User: The target is a plasmid stabilization system protein.

Target sequence: MTLRYLSLAKIELDQSYEFYESQKPKLGASFLREVRQGIRRIQNQPTAWTPISKRLRRCLLNKFPFGIIYQIREDEILIIAIAHLHRKPNYWENRA

Starting nanobody, numbered sequentially along the chain: EVQLVESGGGLVQPGGSLRLSCAASGFTFSKLTMSWVRQAPGKGLEWVATITAFMGTIDYVDSVKGRFTISRDNAKKSLYLQMNSLRAEDTAVYYCAKYNLFLGRLVYRGQGTLVTVSS

Co-folded model of the target and the binder:
Amino acid sequence: MTLRYLSLAKIELDQSYEFYESQKPKLGASFLREVRQGIRRIQNQPTAWTPISKRLRRCLLNKFPFGIIYQIREDEILIIAIAHLHRKPNYWENRA
Amino acid sequence: EVQLVESGGGLVQPGGSLRLSCAASGFTFSKLTMSWVRQAPGKGLEWVATITAFMGTIDYVDSVKGRFTISRDNAKKSLYLQMNSLRAEDTAVYYCAKYNLFLGRLVYRGQGTLVTVSS
């Protein structure tokens, strides 16, 4: 399956990287590494995580309070959000 | 400390074009996600466009897509907004900003530059 990000998810990823890197050198790089690991697990086993709605699933990161919100489509995995867990629940629900 | 100075605003007829510039002072400009936001008379702040630092991702509010183009020049520490096909509803003070899109919260902005679209 191919992987695709919504623009808003890419922006969330970049803003979160920027925030962590401003706190401590290499902390943003650590955040990106955990996101990449989460994406790799999603690509290998797209149905491994419990659905949070009919069409959306969430993969939680280990060391950062974030979840990767994604959707399995016919021939692709769509990344809907890189969501901070303390945000309003389901704020992404109208994106896809 | 980041300081932001906008310029390039003015009076323009509907259908016209303007190019806004923002000069940034600070050694971290190349690492900052930057935005344009605007405030029409008597209205609240509206996000217009964002360009990210790391991935170069660009997005716009729907009302300006296809008409406005955000760009940056990290060597000149400058942010730009090319505005084409201007409409009366684009009349506002435009700010160069660091803006958290998802919280709807302004972090930094300059003093702004006024754009008036009128006959």

Reply: All structures and binding effects here are computed predictions, not experimental measurements.

User: The first variant changes binder Thr52 to Asn in CDR2 and Leu101 to Asp in CDR3. The starting design, our reference, has no reliable pose to show what they touch. Would this impair recognition?

Reply: Yes, predicted recognition is impaired. The variant has no reliable pose either, so contacts cannot explain the loss.

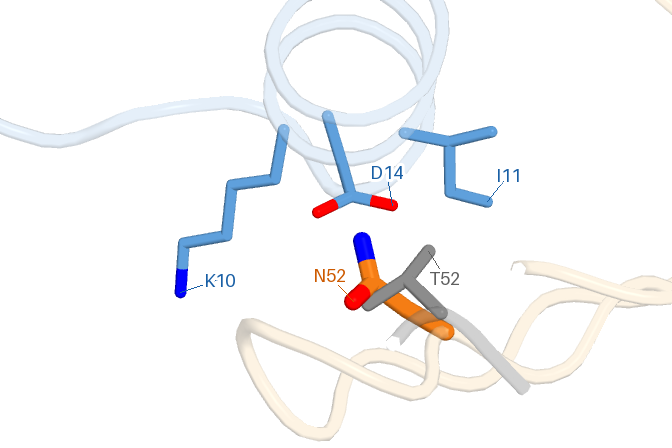
Thr52 to Asn near target Lys10, Ile11 and Asp14, with the old side chain gray, the new one orange and target residues blue. The close-ups each come from a single predicted structure, whose polar contacts are dashed; the text counts only contacts that most of the models share.

User: Does the nanobody bind better with Asp59 to Tyr in CDR2 and Phe102 to Arg in CDR3? Their original partners are also unknown.

Reply: No, it is predicted to bind worse. The pair makes the binder more positive, but without a dependable pose the cause stays open.

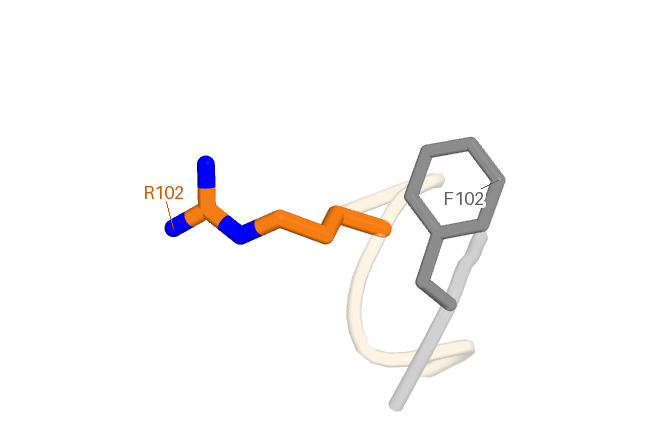
Phe102 to Arg, with the old binder laid onto the new pose and no target residue close enough to draw.

User: True or false: Tyr99 to Val, at another CDR3 position with unknown contacts, would outperform the reference.

Reply: False, it is expected to underperform. A large aromatic gives way to a small branched side chain, but the placement remains too uncertain to say why that matters.

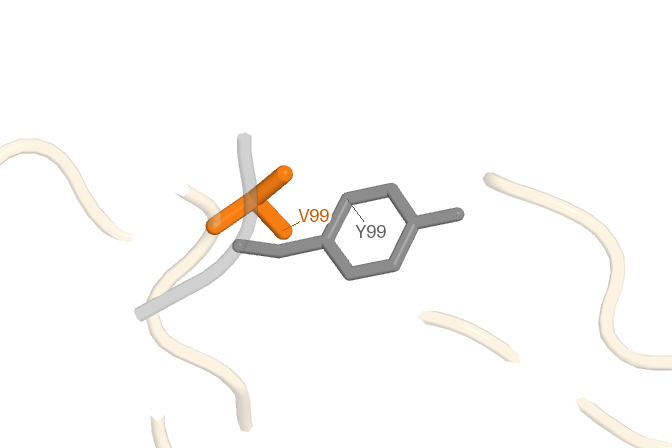
Tyr99 to Val, with no target residue near enough to draw.

User: Does Phe102 to His, on its own, make the binder stick better?

Reply: No, predicted binding stays roughly where it was. Histidine keeps a flat ring, which may explain the tolerance, though the pose is still unresolved. The reference is unchanged.

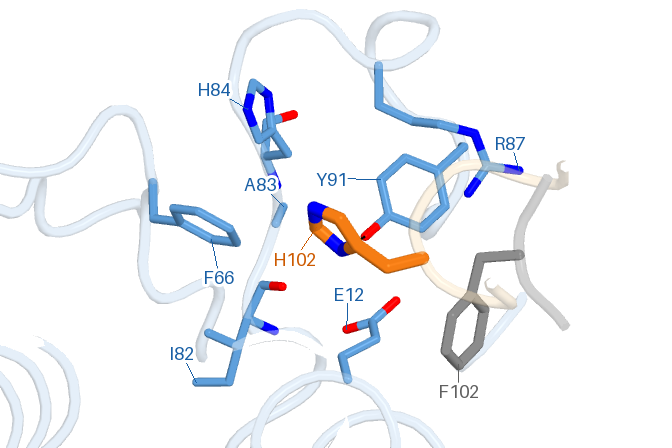
Phe102 to His among target residues including Glu12, Phe66, His84 and Arg87.

User: Should Thr52 to Ile go into the affinity-maturation round?

Reply: No, it seems to undermine modelled binding. Threonine's small size or its hydroxyl may matter, but there are no trustworthy contacts to check that against.

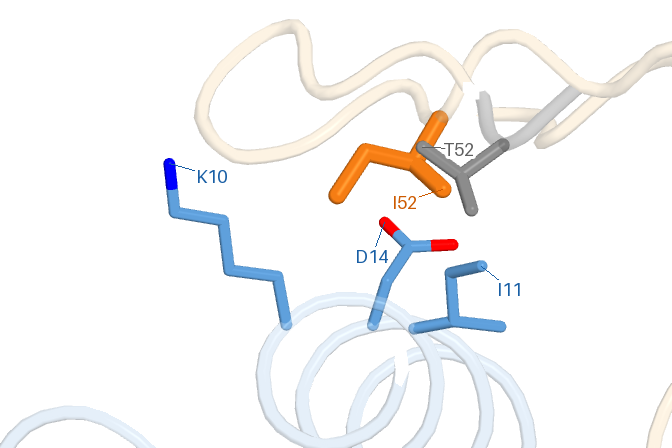
Thr52 to Ile beside target Lys10, Ile11 and Asp14.

User: Take Thr33 to Ser in CDR1 with Met55 to Thr in CDR2, again with no known contacts. Is it true that recognition would suffer?

Reply: Not true; predicted recognition improves greatly, and this variant becomes the reference. The binder now has a credible pose against a target helix. Its Ser33 rests against target Gln15 and forms hydrogen bonds to Glu18, one involving backbone. Binder Thr55 touches and hydrogen-bonds to target Asp14. Small hydroxyl side chains plausibly suit this acidic stretch, although neither edit can be credited alone.

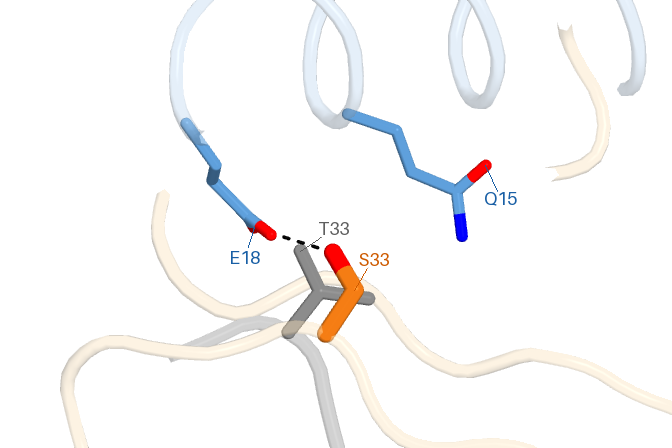
Thr33 to Ser with target Gln15 and Glu18.

User: Binder Ala53, in CDR2, grazes target Glu18, while binder Phe102 nestles among target Glu12, Gln15, Ser16, Phe19, Phe66 and His84. Is binding better with Ala53 to Lys and Phe102 to Ile?

Reply: No, it is predicted to be far worse. Lys53 only brushes target Asp14 and Glu18, forming no salt bridge. Ile102 gains a backbone hydrogen bond to target Arg87 but keeps only Glu12 and Ser16 of the ring's partners. Binder Asp59 also leaves target Leu8, and binder Leu103 leaves target His84. Lost packing may contribute, but the edits cannot be separated.

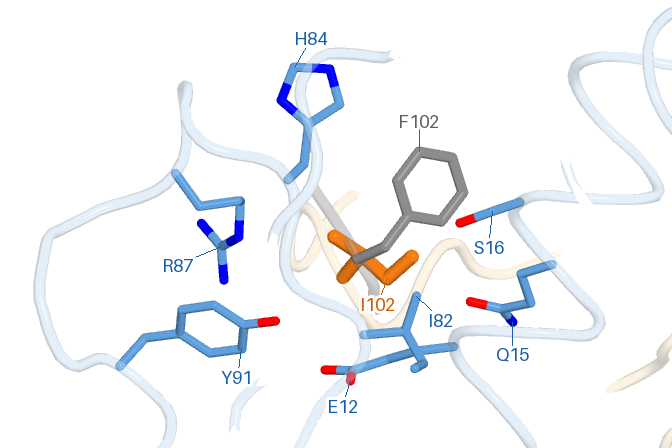
Phe102 to Ile amid target residues including Glu12, Ser16, His84 and Arg87.

User: Binder Thr50, in CDR2, lies against target Ile11. True or false: Thr50 to Phe would outperform the reference.

Reply: False, it is predicted to underperform badly, and the binder no longer has a reliable pose. A phenyl ring is probably too bulky for the space against the helix.

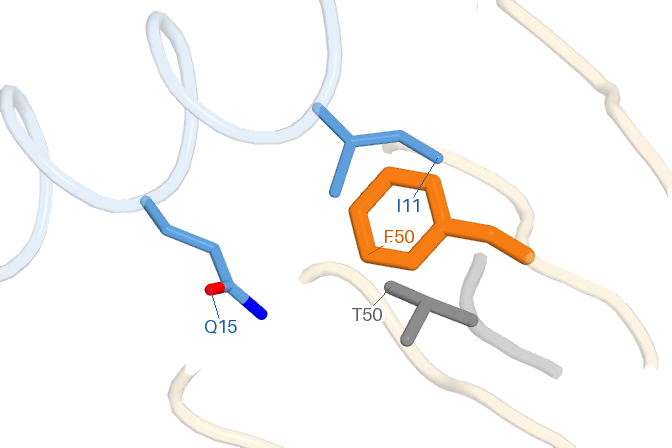
Thr50 to Phe next to target Ile11 and Gln15.

User: Binder Asn100, in CDR3, scarcely reaches target Gln15. In your view, does Asn100 to Tyr make the binder stick better?

Reply: Yes, it improves predicted binding and joins the reference. Tyr100 lies against target Gln15 and Phe19. Binder Ser33 gains a hydrogen bond to target Gln15, and binder Thr55 a backbone one to target Asp14. The ring likely covers helix surface that asparagine is too short to reach.

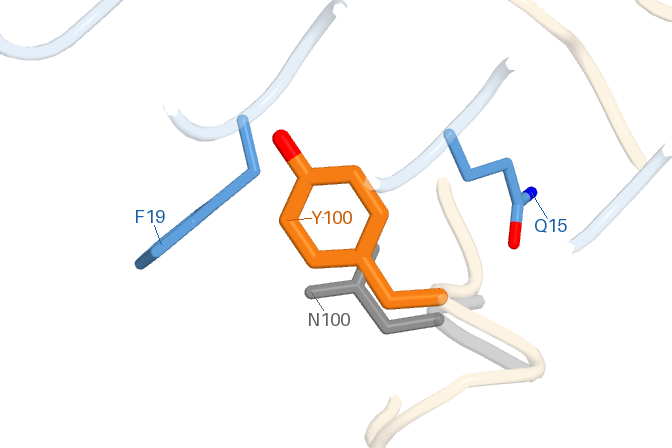
Asn100 to Tyr with target Gln15 and Phe19.

User: Binder Thr52 contacts target Ile11 and Asp14, hydrogen-bonding to the latter, and binder Phe102 occupies the patch around target Phe19 and Phe66. Should Thr52 to Tyr with Phe102 to Asn go into affinity maturation?

Reply: No, the pair seems to undermine computed binding severely, leaving no dependable pose. Tyrosine may crowd the helix, and asparagine may be too polar for that patch. Either could be responsible, though the earlier losses also fit a preference for threonine at 52.

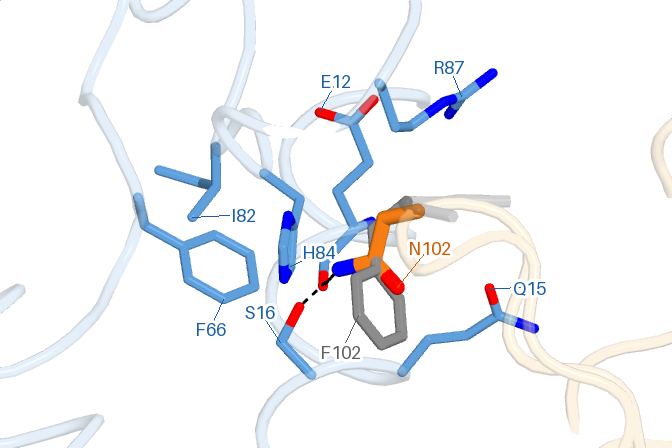
Phe102 to Asn among target residues including Glu12, Gln15, Phe66 and His84.

User: Tyr100 to Ile replaces the binder ring lying on target Gln15 and Phe19. This would impair recognition: true?

Reply: True, modelled recognition is impaired. Ile100 only skims target Gln15 and misses Phe19, while binder Ser33 trades its hydrogen bond to Gln15 for simple contact. This suggests the position needs the ring's reach, and that hydrophobicity alone is insufficient.

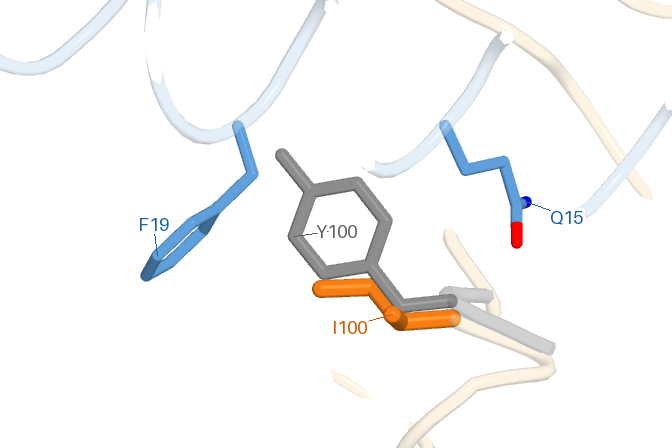
Tyr100 to Ile beside target Gln15 and Phe19.

User: Binder Asp59 sits against target Ser7 and Leu8. Does the nanobody bind better with Asp59 to Ile?

Reply: No, predicted binding is worse. Ile59 contacts target Leu8 and Ile11, but the binder's framework Trp47 loses Leu8 and its Thr50 loses Ile11. A backbone hydrogen bond to target Arg87 also shifts from binder Leu101 to Phe102. Isoleucine appears to make its contacts at its neighbours' expense.

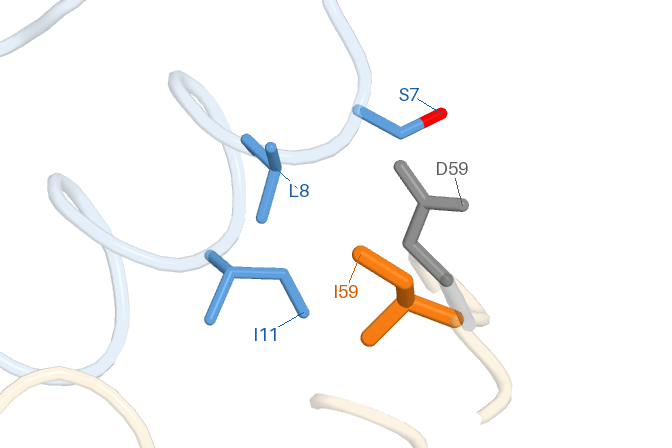
Asp59 to Ile with target Ser7, Leu8 and Ile11.

User: Binder Ser35, in CDR1, lightly touches target Gln15, and binder Phe102 spans its broad patch. True or false: Ser35 to Thr with Phe102 to Pro would beat the reference.

Reply: False, the two are predicted to tie, so the reference stays. Thr35 still hardly meets Gln15. Pro102 retains target Glu12 and Gln15 and adds a backbone-to-backbone hydrogen bond with His84. Binder Leu101 moves from target Ile11 to Glu12, and binder Leu103 picks up target Phe19. These adjustments may compensate for the missing aromatic ring.

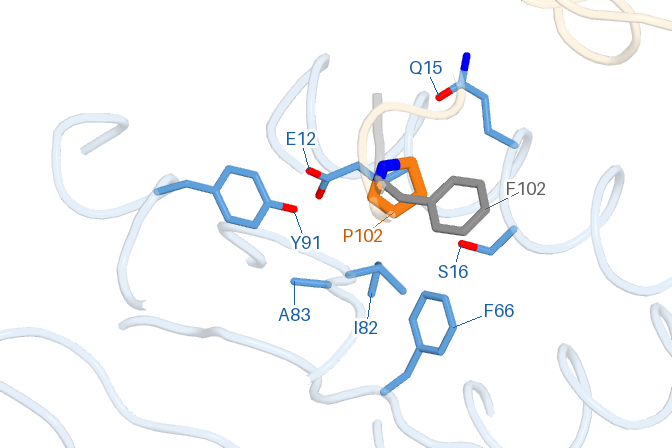
Phe102 to Pro near target residues including Glu12, Gln15, Ser16 and Phe66.

User: Binder Lys31, in CDR1, grazes target Glu18. Binder Leu101 contacts target Ile11 and makes backbone hydrogen bonds to Gln15 and Arg87. Do Lys31 to Arg and Leu101 to Ile make it stick better?

Reply: No, expected binding stays about level, and neither edit is kept. Arg31 remains marginal, while Ile101 preserves those contacts and adds target Glu12. Both swaps conserve the chemistry, which probably explains why little changes.

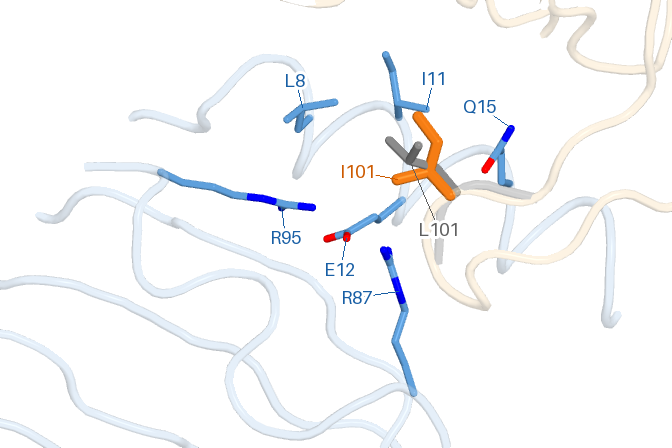
Leu101 to Ile among target residues including Ile11, Glu12, Gln15 and Arg87.

User: Binder Phe54, in CDR2, leans on target Asp14 and Leu32, and binder Gly104, in CDR3, hardly reaches target Arg87. Should Phe54 to Ile and Gly104 to Asn go into affinity maturation?

Reply: Yes, they seem to boost predicted binding, and both enter the reference. Ile54 meets target Asp14 and Tyr17, and Asn104 rests against Arg87 in a target loop. Binder Phe102 gains a backbone hydrogen bond to target Gln15, though binder Thr55 loses its packing and backbone bond with Asp14. The gain could come from a better fit on the helix, added loop contact, or both.

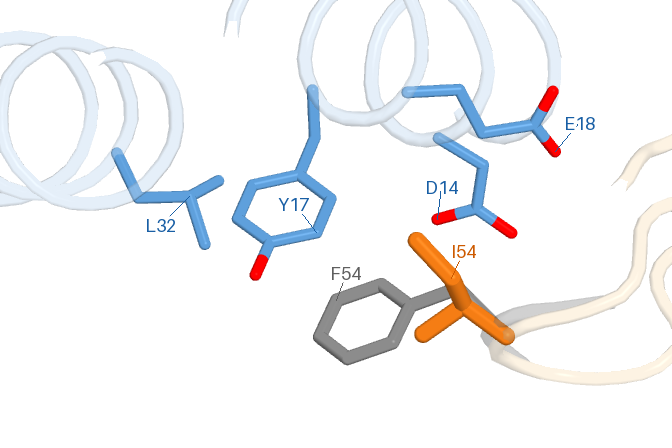
Phe54 to Ile with target Asp14, Tyr17, Glu18 and Leu32.

User: Binder Ile54 touches target Asp14 and Tyr17, and binder Asp59 touches target Ser7 and Leu8. Would Ile54 to Met with Asp59 to Asn impair recognition?

Reply: Yes, recognition is predicted to suffer. Met54 keeps the same partners, and Asn59 hydrogen-bonds to Ser7 while still touching Leu8. Binder Thr55 regains its lost contacts with target Asp14, but binder Ser33 loses its hydrogen bond to target Gln15. These mixed changes do not clearly explain the decline.

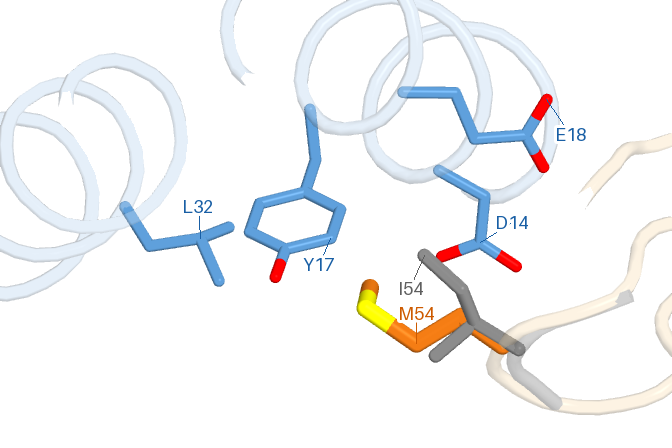
Ile54 to Met beside target Asp14, Tyr17, Glu18 and Leu32.

User: In CDR3, Tyr99 makes a backbone hydrogen bond to target Gln15, and Leu103 rests on target His84. True or false: Tyr99 to Gln with Leu103 to Glu would outperform the reference.

Reply: False, it is expected to fall far short. Gln99 keeps the backbone bond, but Glu103 leaves His84 and only brushes target Phe19. Binder Ser33 and Phe102 lose hydrogen bonds to target Gln15, and Phe102 exchanges target Glu12 for Arg87. A charge replacing leucine may unsettle the loop, though losing Tyr99 could also matter, as the earlier valine variant suggests.

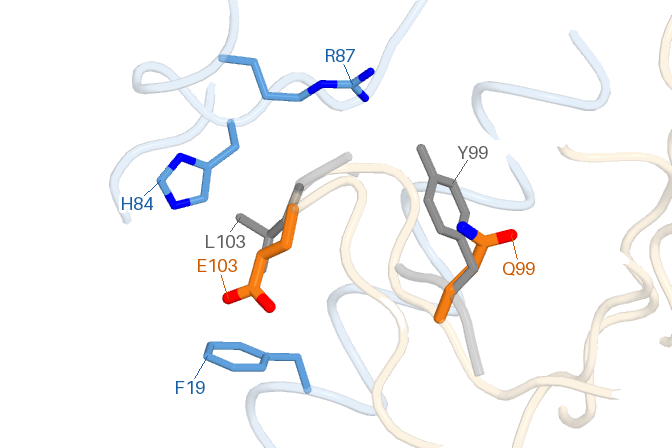
Leu103 to Glu and Tyr99 to Gln, with target Phe19, His84 and Arg87.

User: Binder Thr57, in CDR2, fits against target Ser7, Lys10 and Ile11. Does Thr57 to Trp make the binder stick better?

Reply: No, it makes modelled binding worse. Trp57 keeps Ser7 and Lys10 but loses Ile11, and binder Ile54 comes away from target Asp14. The large indole probably keeps CDR2 from sitting snugly on the helix.

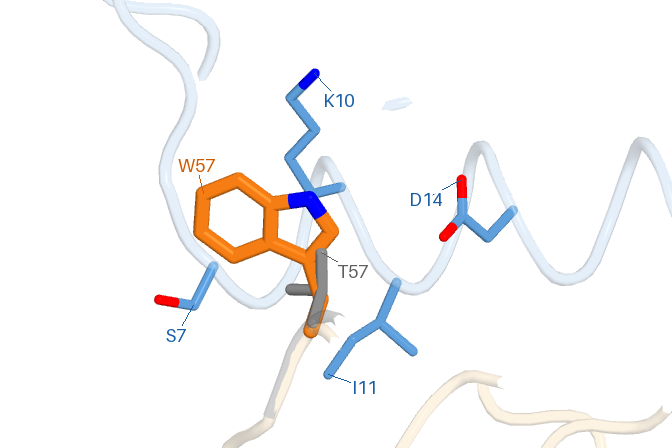
Thr57 to Trp with target Ser7, Lys10, Ile11 and Asp14.

User: Which design is best overall, and what does this target want?

Reply: The best carries Thr33 to Ser, Phe54 to Ile, Met55 to Thr, Asn100 to Tyr and Gly104 to Asn. It has a confidently modelled interface and is predicted to bind far better than the start.

Its sequence: EVQLVESGGGLVQPGGSLRLSCAASGFTFSKLSMSWVRQAPGKGLEWVATITAITGTIDYVDSVKGRFTISRDNAKKSLYLQMNSLRAEDTAVYYCAKYYLFLNRLVYRGQGTLVTVSS

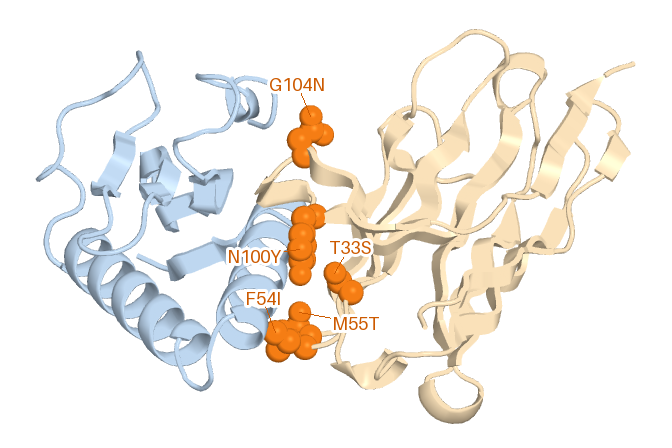
The final complex, with the target pale blue, the binder pale orange and side chains that differ from the start as orange spheres.

The predictions favor compact side chains along the target helix from Ser7 to Phe19. Binder Ser33, Thr52 and Thr55 supply hydrogen bonds to the polar cluster of target Asp14, Gln15 and Glu18, and binder Lys98 forms a salt bridge with Glu18. Binder Thr50, Thr57 and Asp59, helped by Trp47, cover the stretch around target Leu8 and Ile11, while binder Ile54 reaches target Tyr17.

In CDR3, they favor an aromatic at 100 against target Phe19, backbone hydrogen bonds from Tyr99 and Leu101 to target Gln15, and uncharged Leu103 and Asn104 against target His84 and Arg87. Binder Phe102 packs broadly, although proline ties with it when paired with Thr35.

They disfavor bulky rings at binder positions 50 and 57, and the tested replacements of Thr52, Asp59, Tyr99 and Tyr100. New charges at 53 or at 101 to 103 also look risky, though that evidence comes only from paired edits.